# Side-chain changes in a minibinder against a lipoyl-binding domain

Target, a lipoyl-binding domain-containing protein from Lactobacillales: MQKEVLFPKLSEKIENGVVISLRKEIGEEIHKGEVLYEVETDKAVHEIESTDCGTVLEFKVEEGDTVTVGDVIGTIDEDGVDKNGCKN

Starting design, a 69-residue minibinder: NNLPIAQLSGAQRARRLAKVRRIARKMMPRVRSKVSSKKLRRIYEVISEARKELDSRLLIRGILKVVWQ

Predicted complex (target, then binder):
């Protein structure tokens, strides 16, 4: 099952940021709580953790891009993930 | 493995350099309209350092630090 990853509302005052790194490659597995990407806002870096387990299928943004709350960052495939792969 | 830059193959160095250059080209049109000439000079120094280090994260953060100071 493919799931879209959206740039979250980090705080009431943060509407956008700049992607400074993508911490996974296409085809790489990601688990809940692992950092998927970093975004720098105003004066702070935010490490954005995945809320899901799966395989990274696509990034729809690149490093250096500005992103706004609700933008699709990419997609992950939850197929093949079992309960043991998501337990931490 | 966190390999130091000296241990990268020529192909790995080329890919990292291309990435740094591509990101700089993408960011600079948006940045030029927002900064003074002094800040622009500082940003070119950031770009030069990021190319030497083959480090796109250093590039982006360095540019933003100048833009947002």
């Amino acid at each position: 099952m493919q799931k879209e990853v959206l740039f979250p509302k980090l705080s009431e005052k943060i509407e956008n940021g700049v992607v400074i790194s993508l911490r996974k490659e296409i085809g790489e597995e990601i688990h809940k709580g692992e950092v998927l990407y970093e975004v720098e806002t105003d004066k702070a870096v935010h490490e954005i953790e995945s809320t899901d387990c799966g395989t990274v299928l696509e990034f729809k943004v690149e490093e250096g891009d500005t992103v706004t709350v609700g933008d699709v960052i990419g997609t992950i495939d939850e197929d093949g993930v079992d309960k043991n792969g998501c337990k931490n | 493995n966190n390999l130091p830059i000296a241990q990268l193959s020529g192909a790995q160095r080329a890919r990292r350099l291309a990435k740094v250059r591509r990101i700089a080209r993408k960011m600079m049109p948006r940045v030029r309209s927002k900064v003074s000439s002094k800040k622009l000079r500082r940003i070119y120094e950031v770009i030069s350092e990021a190319r030497k280090e083959l480090d796109s994260r250093l590039l982006i953060r360095g540019i933003l630090k100048v833009v947002w100071q």

The site on the target lies mostly on strands and is strongly acidic. E38, E40 and D42 form one group of carboxylates, and E62, E63 and D65 form another, while V18, I20, V45 and G64 offer uncharged surface for packing. Helix 1 of the starting binder faces the second acidic group, and helix 3 reaches from target E63 across I20 to the first. All structures and effects on binding described here are computed rather than measured.

## Helices 1 and 3 at the acidic site

Trial 1 changes K to R at position 26, L to M at position 64 and W to L at position 68. Introducing these changes into the binder greatly decreases its predicted affinity. In the starting design, binder K26 on helix 1 forms salt bridges with target E62 and D65, hydrogen-bonds to the backbone of E63 and rests against G64. On helix 3, binder L64 lies against target V18 and E40, and binder W68 covers target E40, T41 and D42. The variant cannot be placed reliably on the target, and the loss cannot be assigned to any one change.

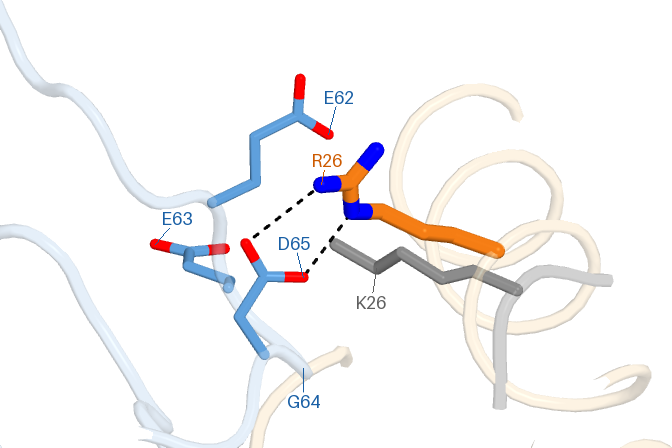
K to R at binder position 26, with the old side chain in gray, the new one in orange and target E62, E63, G64 and D65 in blue. Throughout, dashed lines are the polar contacts of just the one model drawn; only those that persist from model to model count as bonds in the text.

In trial 2, changing K to Y at position 19 and W to Y at position 68 is predicted to weaken binding. Binder K19 on helix 1 pairs with target E63, a salt bridge that neutral tyrosine cannot make. At position 68, tyrosine offers a smaller ring to target E40, T41 and D42. Either could matter, but the new contacts are uncertain.

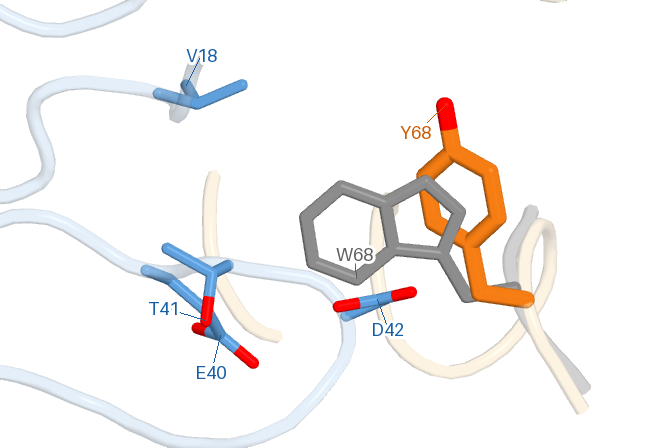
W to Y at binder position 68, with target V18, E40, T41 and D42.

Trial 3 changes I to Y at position 23 and R to N at position 61. With both in place, modelled binding is far weaker than for the starting design. Binder I23 on helix 1 sits against target E63, while binder R61 on helix 3 lies along target I20 and forms a salt bridge with E40. No dependable bound arrangement emerges. Asparagine lacks arginine's reach and charge, and the bulky tyrosine may also crowd the interface.

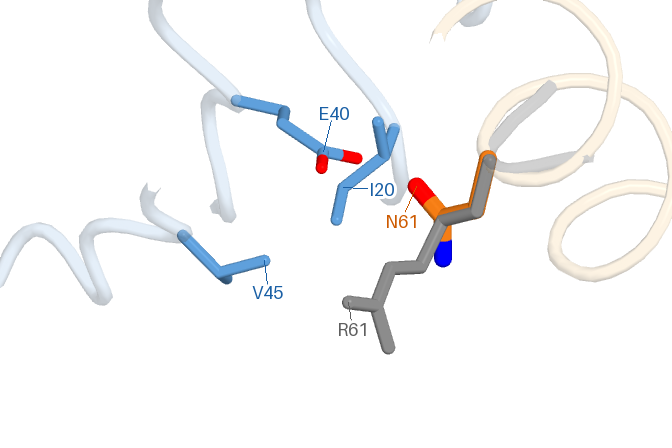
R to N at binder position 61, overlaid on the earlier design's pose, with target I20, E40 and V45.

Trial 4 changes only R to L at position 57, and predicted binding goes down sharply. Binder R57 on helix 3 makes a salt bridge with target E38, whereas the leucine variant has no well-defined position on the target. Because the change stands alone, it suggests that a long, positive side chain matters opposite this carboxylate.

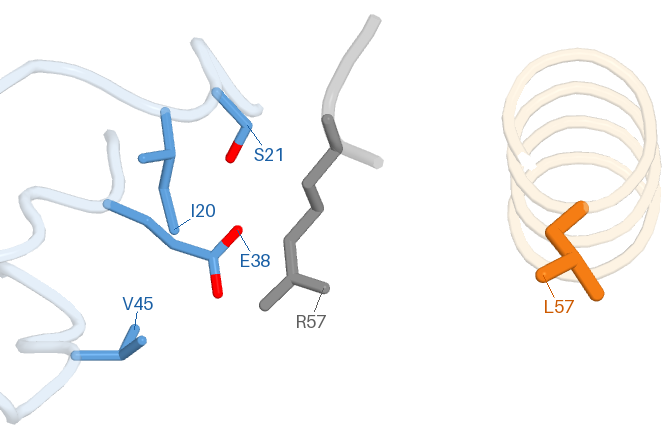
R to L at binder position 57, overlaid on the earlier design's pose, with target I20, S21, E38 and V45.

Trial 5 changes K to H at position 19, I to H at position 23 and M to Y at position 27. With these in place, the binder is predicted to fall far short of the starting design. Binder K19 and I23 both meet target E63, and binder M27 rests on target G64. Histidine is mostly uncharged at neutral pH, and rigid rings may fit this face of helix 1 less well than the original side chains. The variant's placement is too uncertain to confirm either explanation.

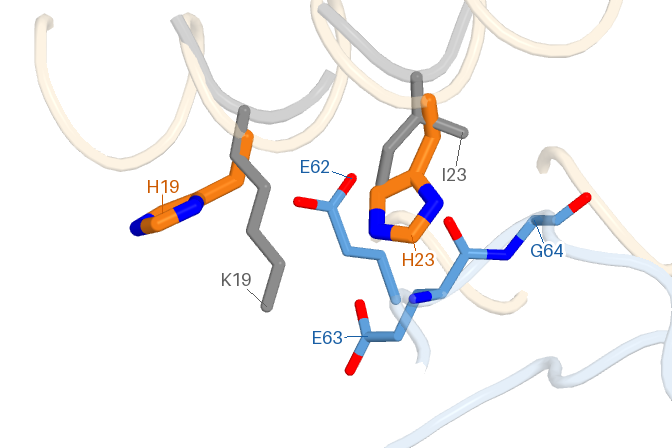
K to H at binder position 19 and I to H at position 23, overlaid on the earlier design's pose, with target E62, E63 and G64.

In trial 6, introducing R to M at position 61 and L to E at position 64 greatly lowers the computed affinity, and no clear binding mode remains. Methionine cannot keep the salt bridge from binder R61 to target E40. Glutamate puts a negative charge where binder L64 meets target V18 and E40, so repulsion may add to the loss. The starting design remains the best design so far.

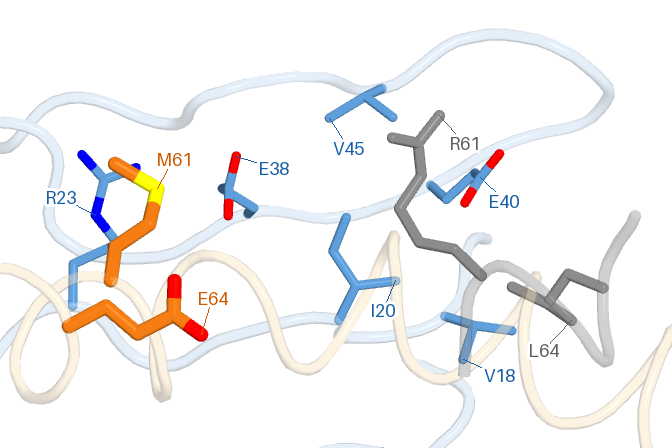
R to M at binder position 61 and L to E at position 64, overlaid on the earlier design's pose, with target residues including V18, I20 and E40.

## Helix 2 and the contact face of helix 3

In trial 7, changing K to R at both positions 38 and 52 is predicted to strengthen binding. These binder residues lie on helix 2 and keep their positive charge. Neither has a persistent contact with the target before or after, so the contacts do not explain the gain. Both arginines are carried forward.

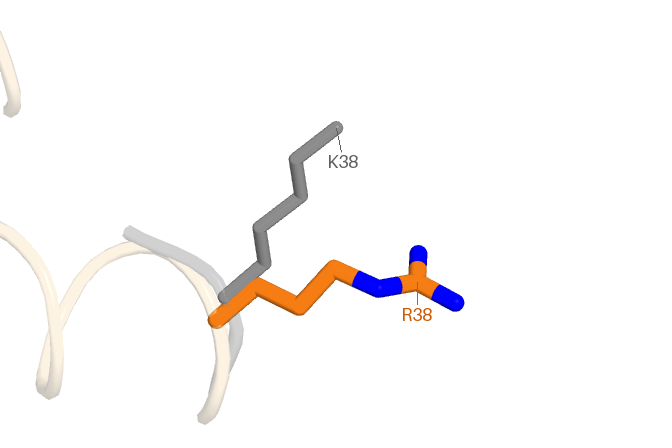
K to R at binder position 38, with no target residue close enough to be drawn.

Trial 8 changes I to L at position 60 and W to K at position 68. With this pair in place, predicted binding is weaker than for the best design so far. Binder L60 sits against target I20, E63 and G64, as the isoleucine does. Binder K68 gains a salt bridge with target E40 but gives up the tryptophan's packing across E40, T41 and D42. Elsewhere, the hydrogen bond from binder S56 to target E63 disappears. A new charge pair may be a poor trade for a broad ring, although the altered shape at position 60 could also contribute.

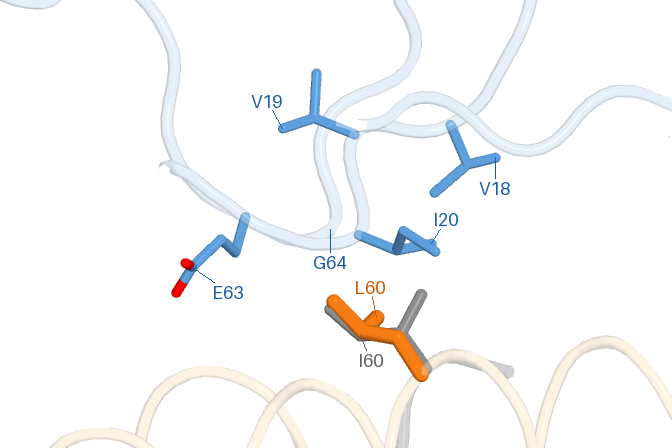
I to L at binder position 60, with target V18, V19, I20, E63 and G64.

Trial 9 changes R to M at position 61 on its own, and computed binding drops steeply. In the best design so far, binder R61 lies against target I20 and V45 and pairs with E40. Methionine is also long and flexible, yet the variant finds no reliable placement. Nonpolar length alone therefore seems insufficient, which points to a need for arginine's charged tip.

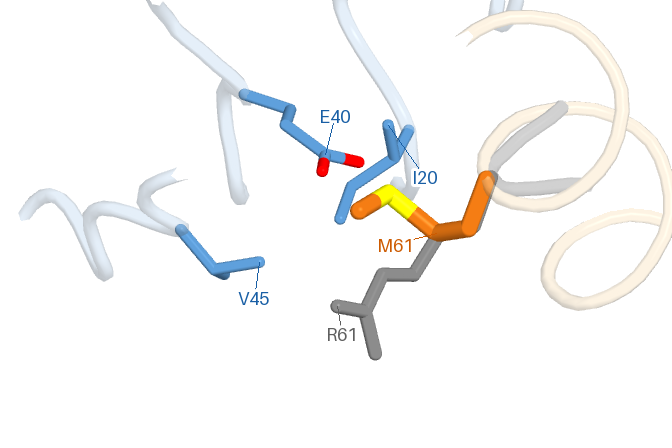
R to M at binder position 61, overlaid on the earlier design's pose, with target I20, E40 and V45.

## Helix 1 and the periphery of the interface

Trial 10 changes K to S at position 19 and R to H at position 30. With both in place, the binder is predicted to underperform the best design so far by a wide margin. Serine cannot replace the salt bridge from binder K19 to target E63, while binder R30 only grazes target T66. The lost bridge is a plausible cause, but the changes are not separated and the new contacts remain unresolved.

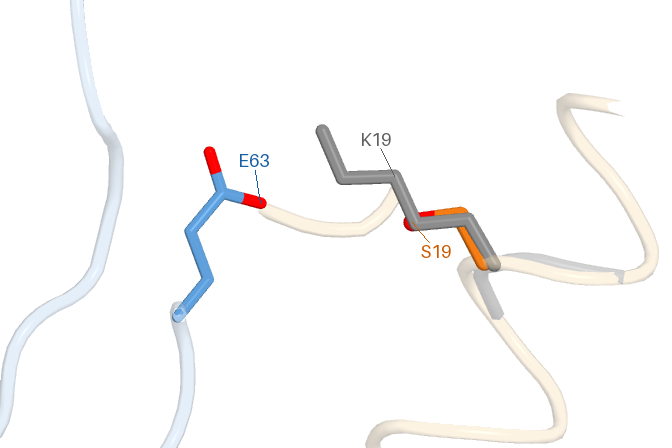
K to S at binder position 19, overlaid on the earlier design's pose, with target E63.

In trial 11, introducing S to G at position 48 increases the predicted affinity. Neither residue holds a contact with the target from this position on helix 2. On helix 1, however, binder R30 gains a hydrogen bond to the backbone of target G64. Glycine may allow a small adjustment of the helices that brings this arginine into reach. The change is kept.

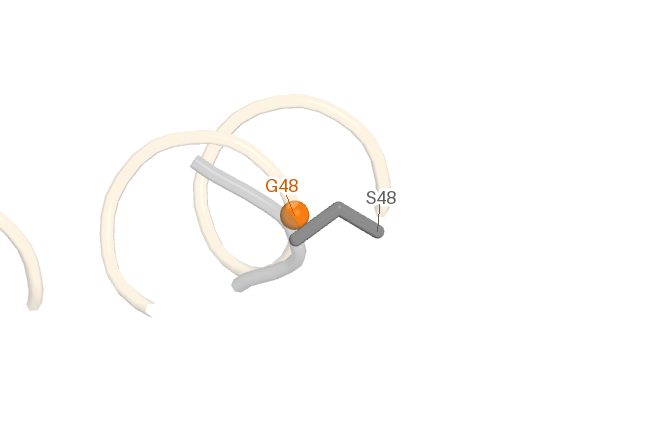
S to G at binder position 48, with no target residue near enough to be shown.

In trial 12, changing A to E at position 18 and R to E at position 21 strengthens modelled binding. Neither helix 1 position engages the target steadily in either form, so direct contacts offer no explanation. The glutamates might stabilize the helix by pairing with its nearby arginines. Both are carried forward, and the result suggests that an acidic target does not simply reward a more positive binder.

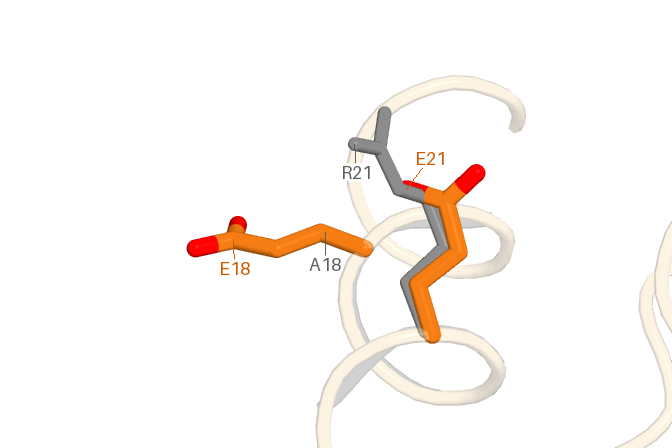
A to E at binder position 18 and R to E at position 21, with no target residue close enough to be drawn.

## Contacts around target I20, E40 and E63

Trial 13 changes I to L at position 23 and R to L at position 61. With the two leucines in place, expected binding is far weaker than for the best design so far, and the bound arrangement is uncertain. The first change reshapes the side chain against target E63, and the second removes the salt bridge to target E40. Given trial 9, losing binder R61 could be enough to account for the result.

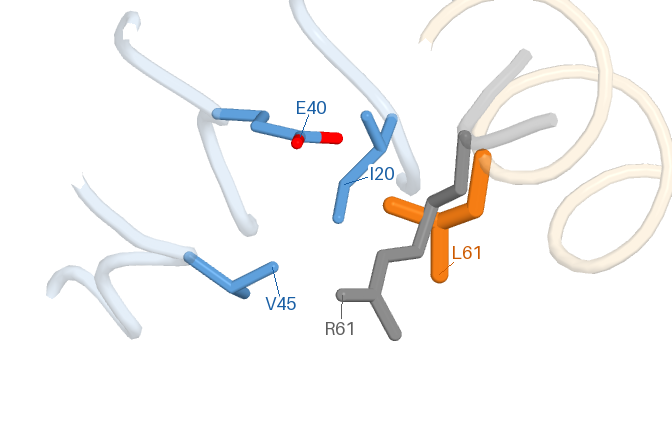
R to L at binder position 61, with target I20, E40 and V45.

Trial 14 changes I to V at position 23 and L to Y at position 64, and predicted binding falls a long way. Valine offers less surface to target E63, while tyrosine may be too large for the leucine's place against target V18 and E40. No charge changes, so poorer fit is a reasonable inference, although there is no trustworthy structure of the complex to show it.

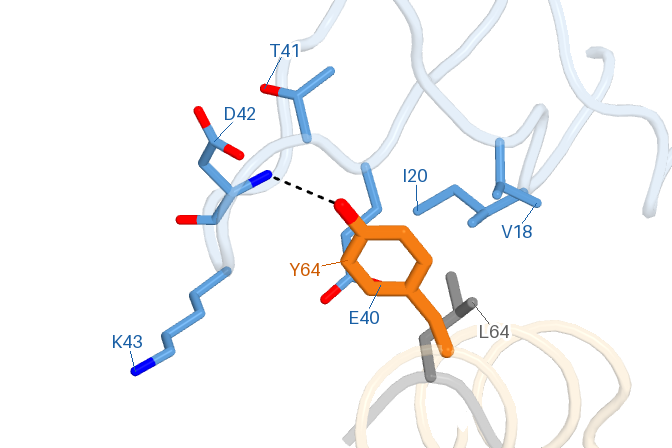
L to Y at binder position 64, with target V18, I20, E40, T41, D42 and K43.

Trial 15 changes S to E at position 37, E to K at position 53 and S to L at position 56. With these in place, the binder is predicted to outperform the best design so far. Positions 37 and 53 on helix 2 make no lasting target contact before or after. On helix 3, binder L56 replaces the serine's hydrogen bond to target E63 with packing against the same residue, and binder I23 now also reaches target E62. Broader packing may explain the gain, and the charge reversal at position 53 may suit the acidic surface, but no change is isolated. All three are retained.

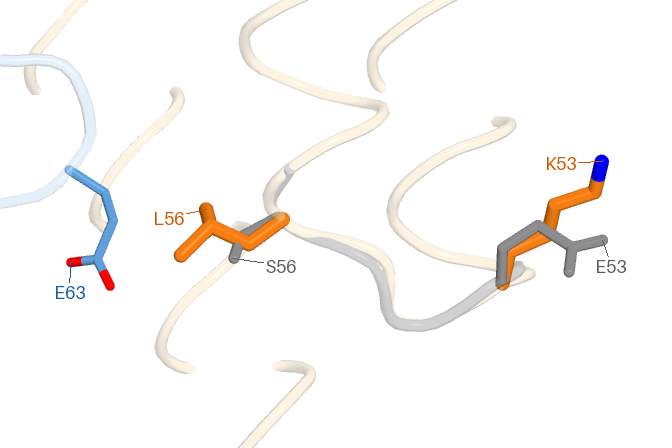
S to L at binder position 56 and E to K at position 53, with target E63.

Trial 16 changes R to K at position 22 and R to G at position 61, and computed binding goes down sharply, leaving no convincing placement. Lysine could in principle preserve the salt bridge from binder R22 on helix 1 to target E62. Glycine removes both the bridge from binder R61 to target E40 and its packing against I20, E40 and V45, and may also loosen helix 3. It is the likelier cause.

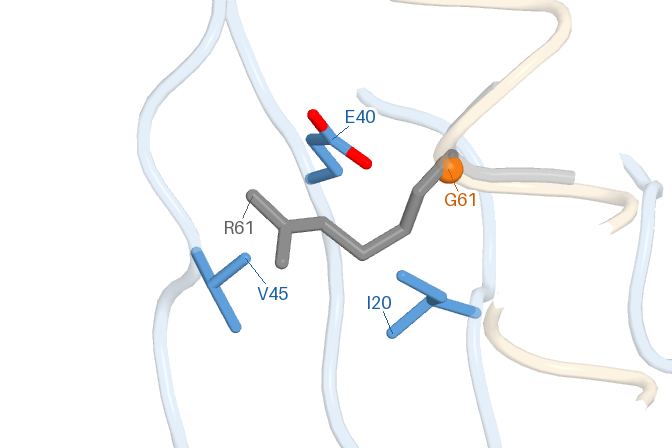
R to G at binder position 61, with target I20, E40 and V45.

## The whole interface

The best design overall comes from trial 15: NNLPIAQLSGAQRARRLEKVERIARKMMPRVRSKVSERKLRRIYEVIGEARRKLDLRLLIRGILKVVWQ

It carries E18, E21, E37, R38, G48, R52, K53 and L56. Its interface is modelled with confidence, and its predicted binding is far stronger than that of the starting design. Of the changed residues, only L56 touches the target steadily.

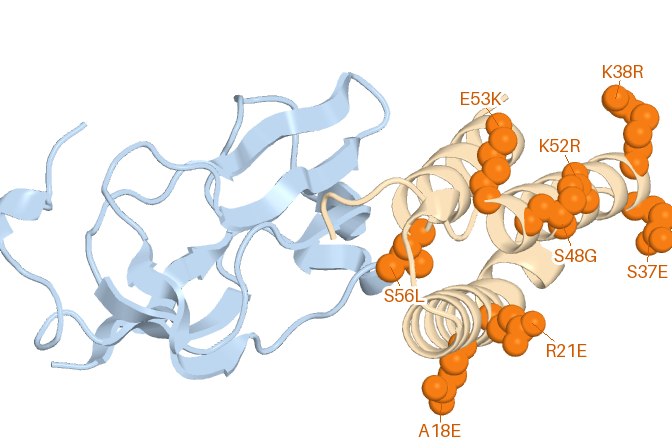
The final complex, with the target in pale blue, the binder in pale orange and the side chains that differ from the start as orange spheres.

The predictions favor long, positive side chains placed opposite the target's carboxylates. The clearest evidence is for binder R57 against target E38 and binder R61 against target E40, both of which also lie along target I20 in the final design. On helix 1, binder K19, R22 and K26 pair with the group of target E62, E63 and D65, and binder R30 hydrogen-bonds to the backbone of target G64, although these positions are changed only in combination.

Around those charges, the favored design uses aliphatic side chains at binder I23, M27, L56, I60 and L64, and a broad aromatic ring at W68. The predictions argue against uncharged replacements at binder positions 57 and 61. More tentatively, they argue against removing the charge at 19, reshaping I23, putting an acid or a bulky ring at 64, or shrinking W68. They favor keeping this contact face largely intact and varying the positions around it, where even acidic residues can be accommodated.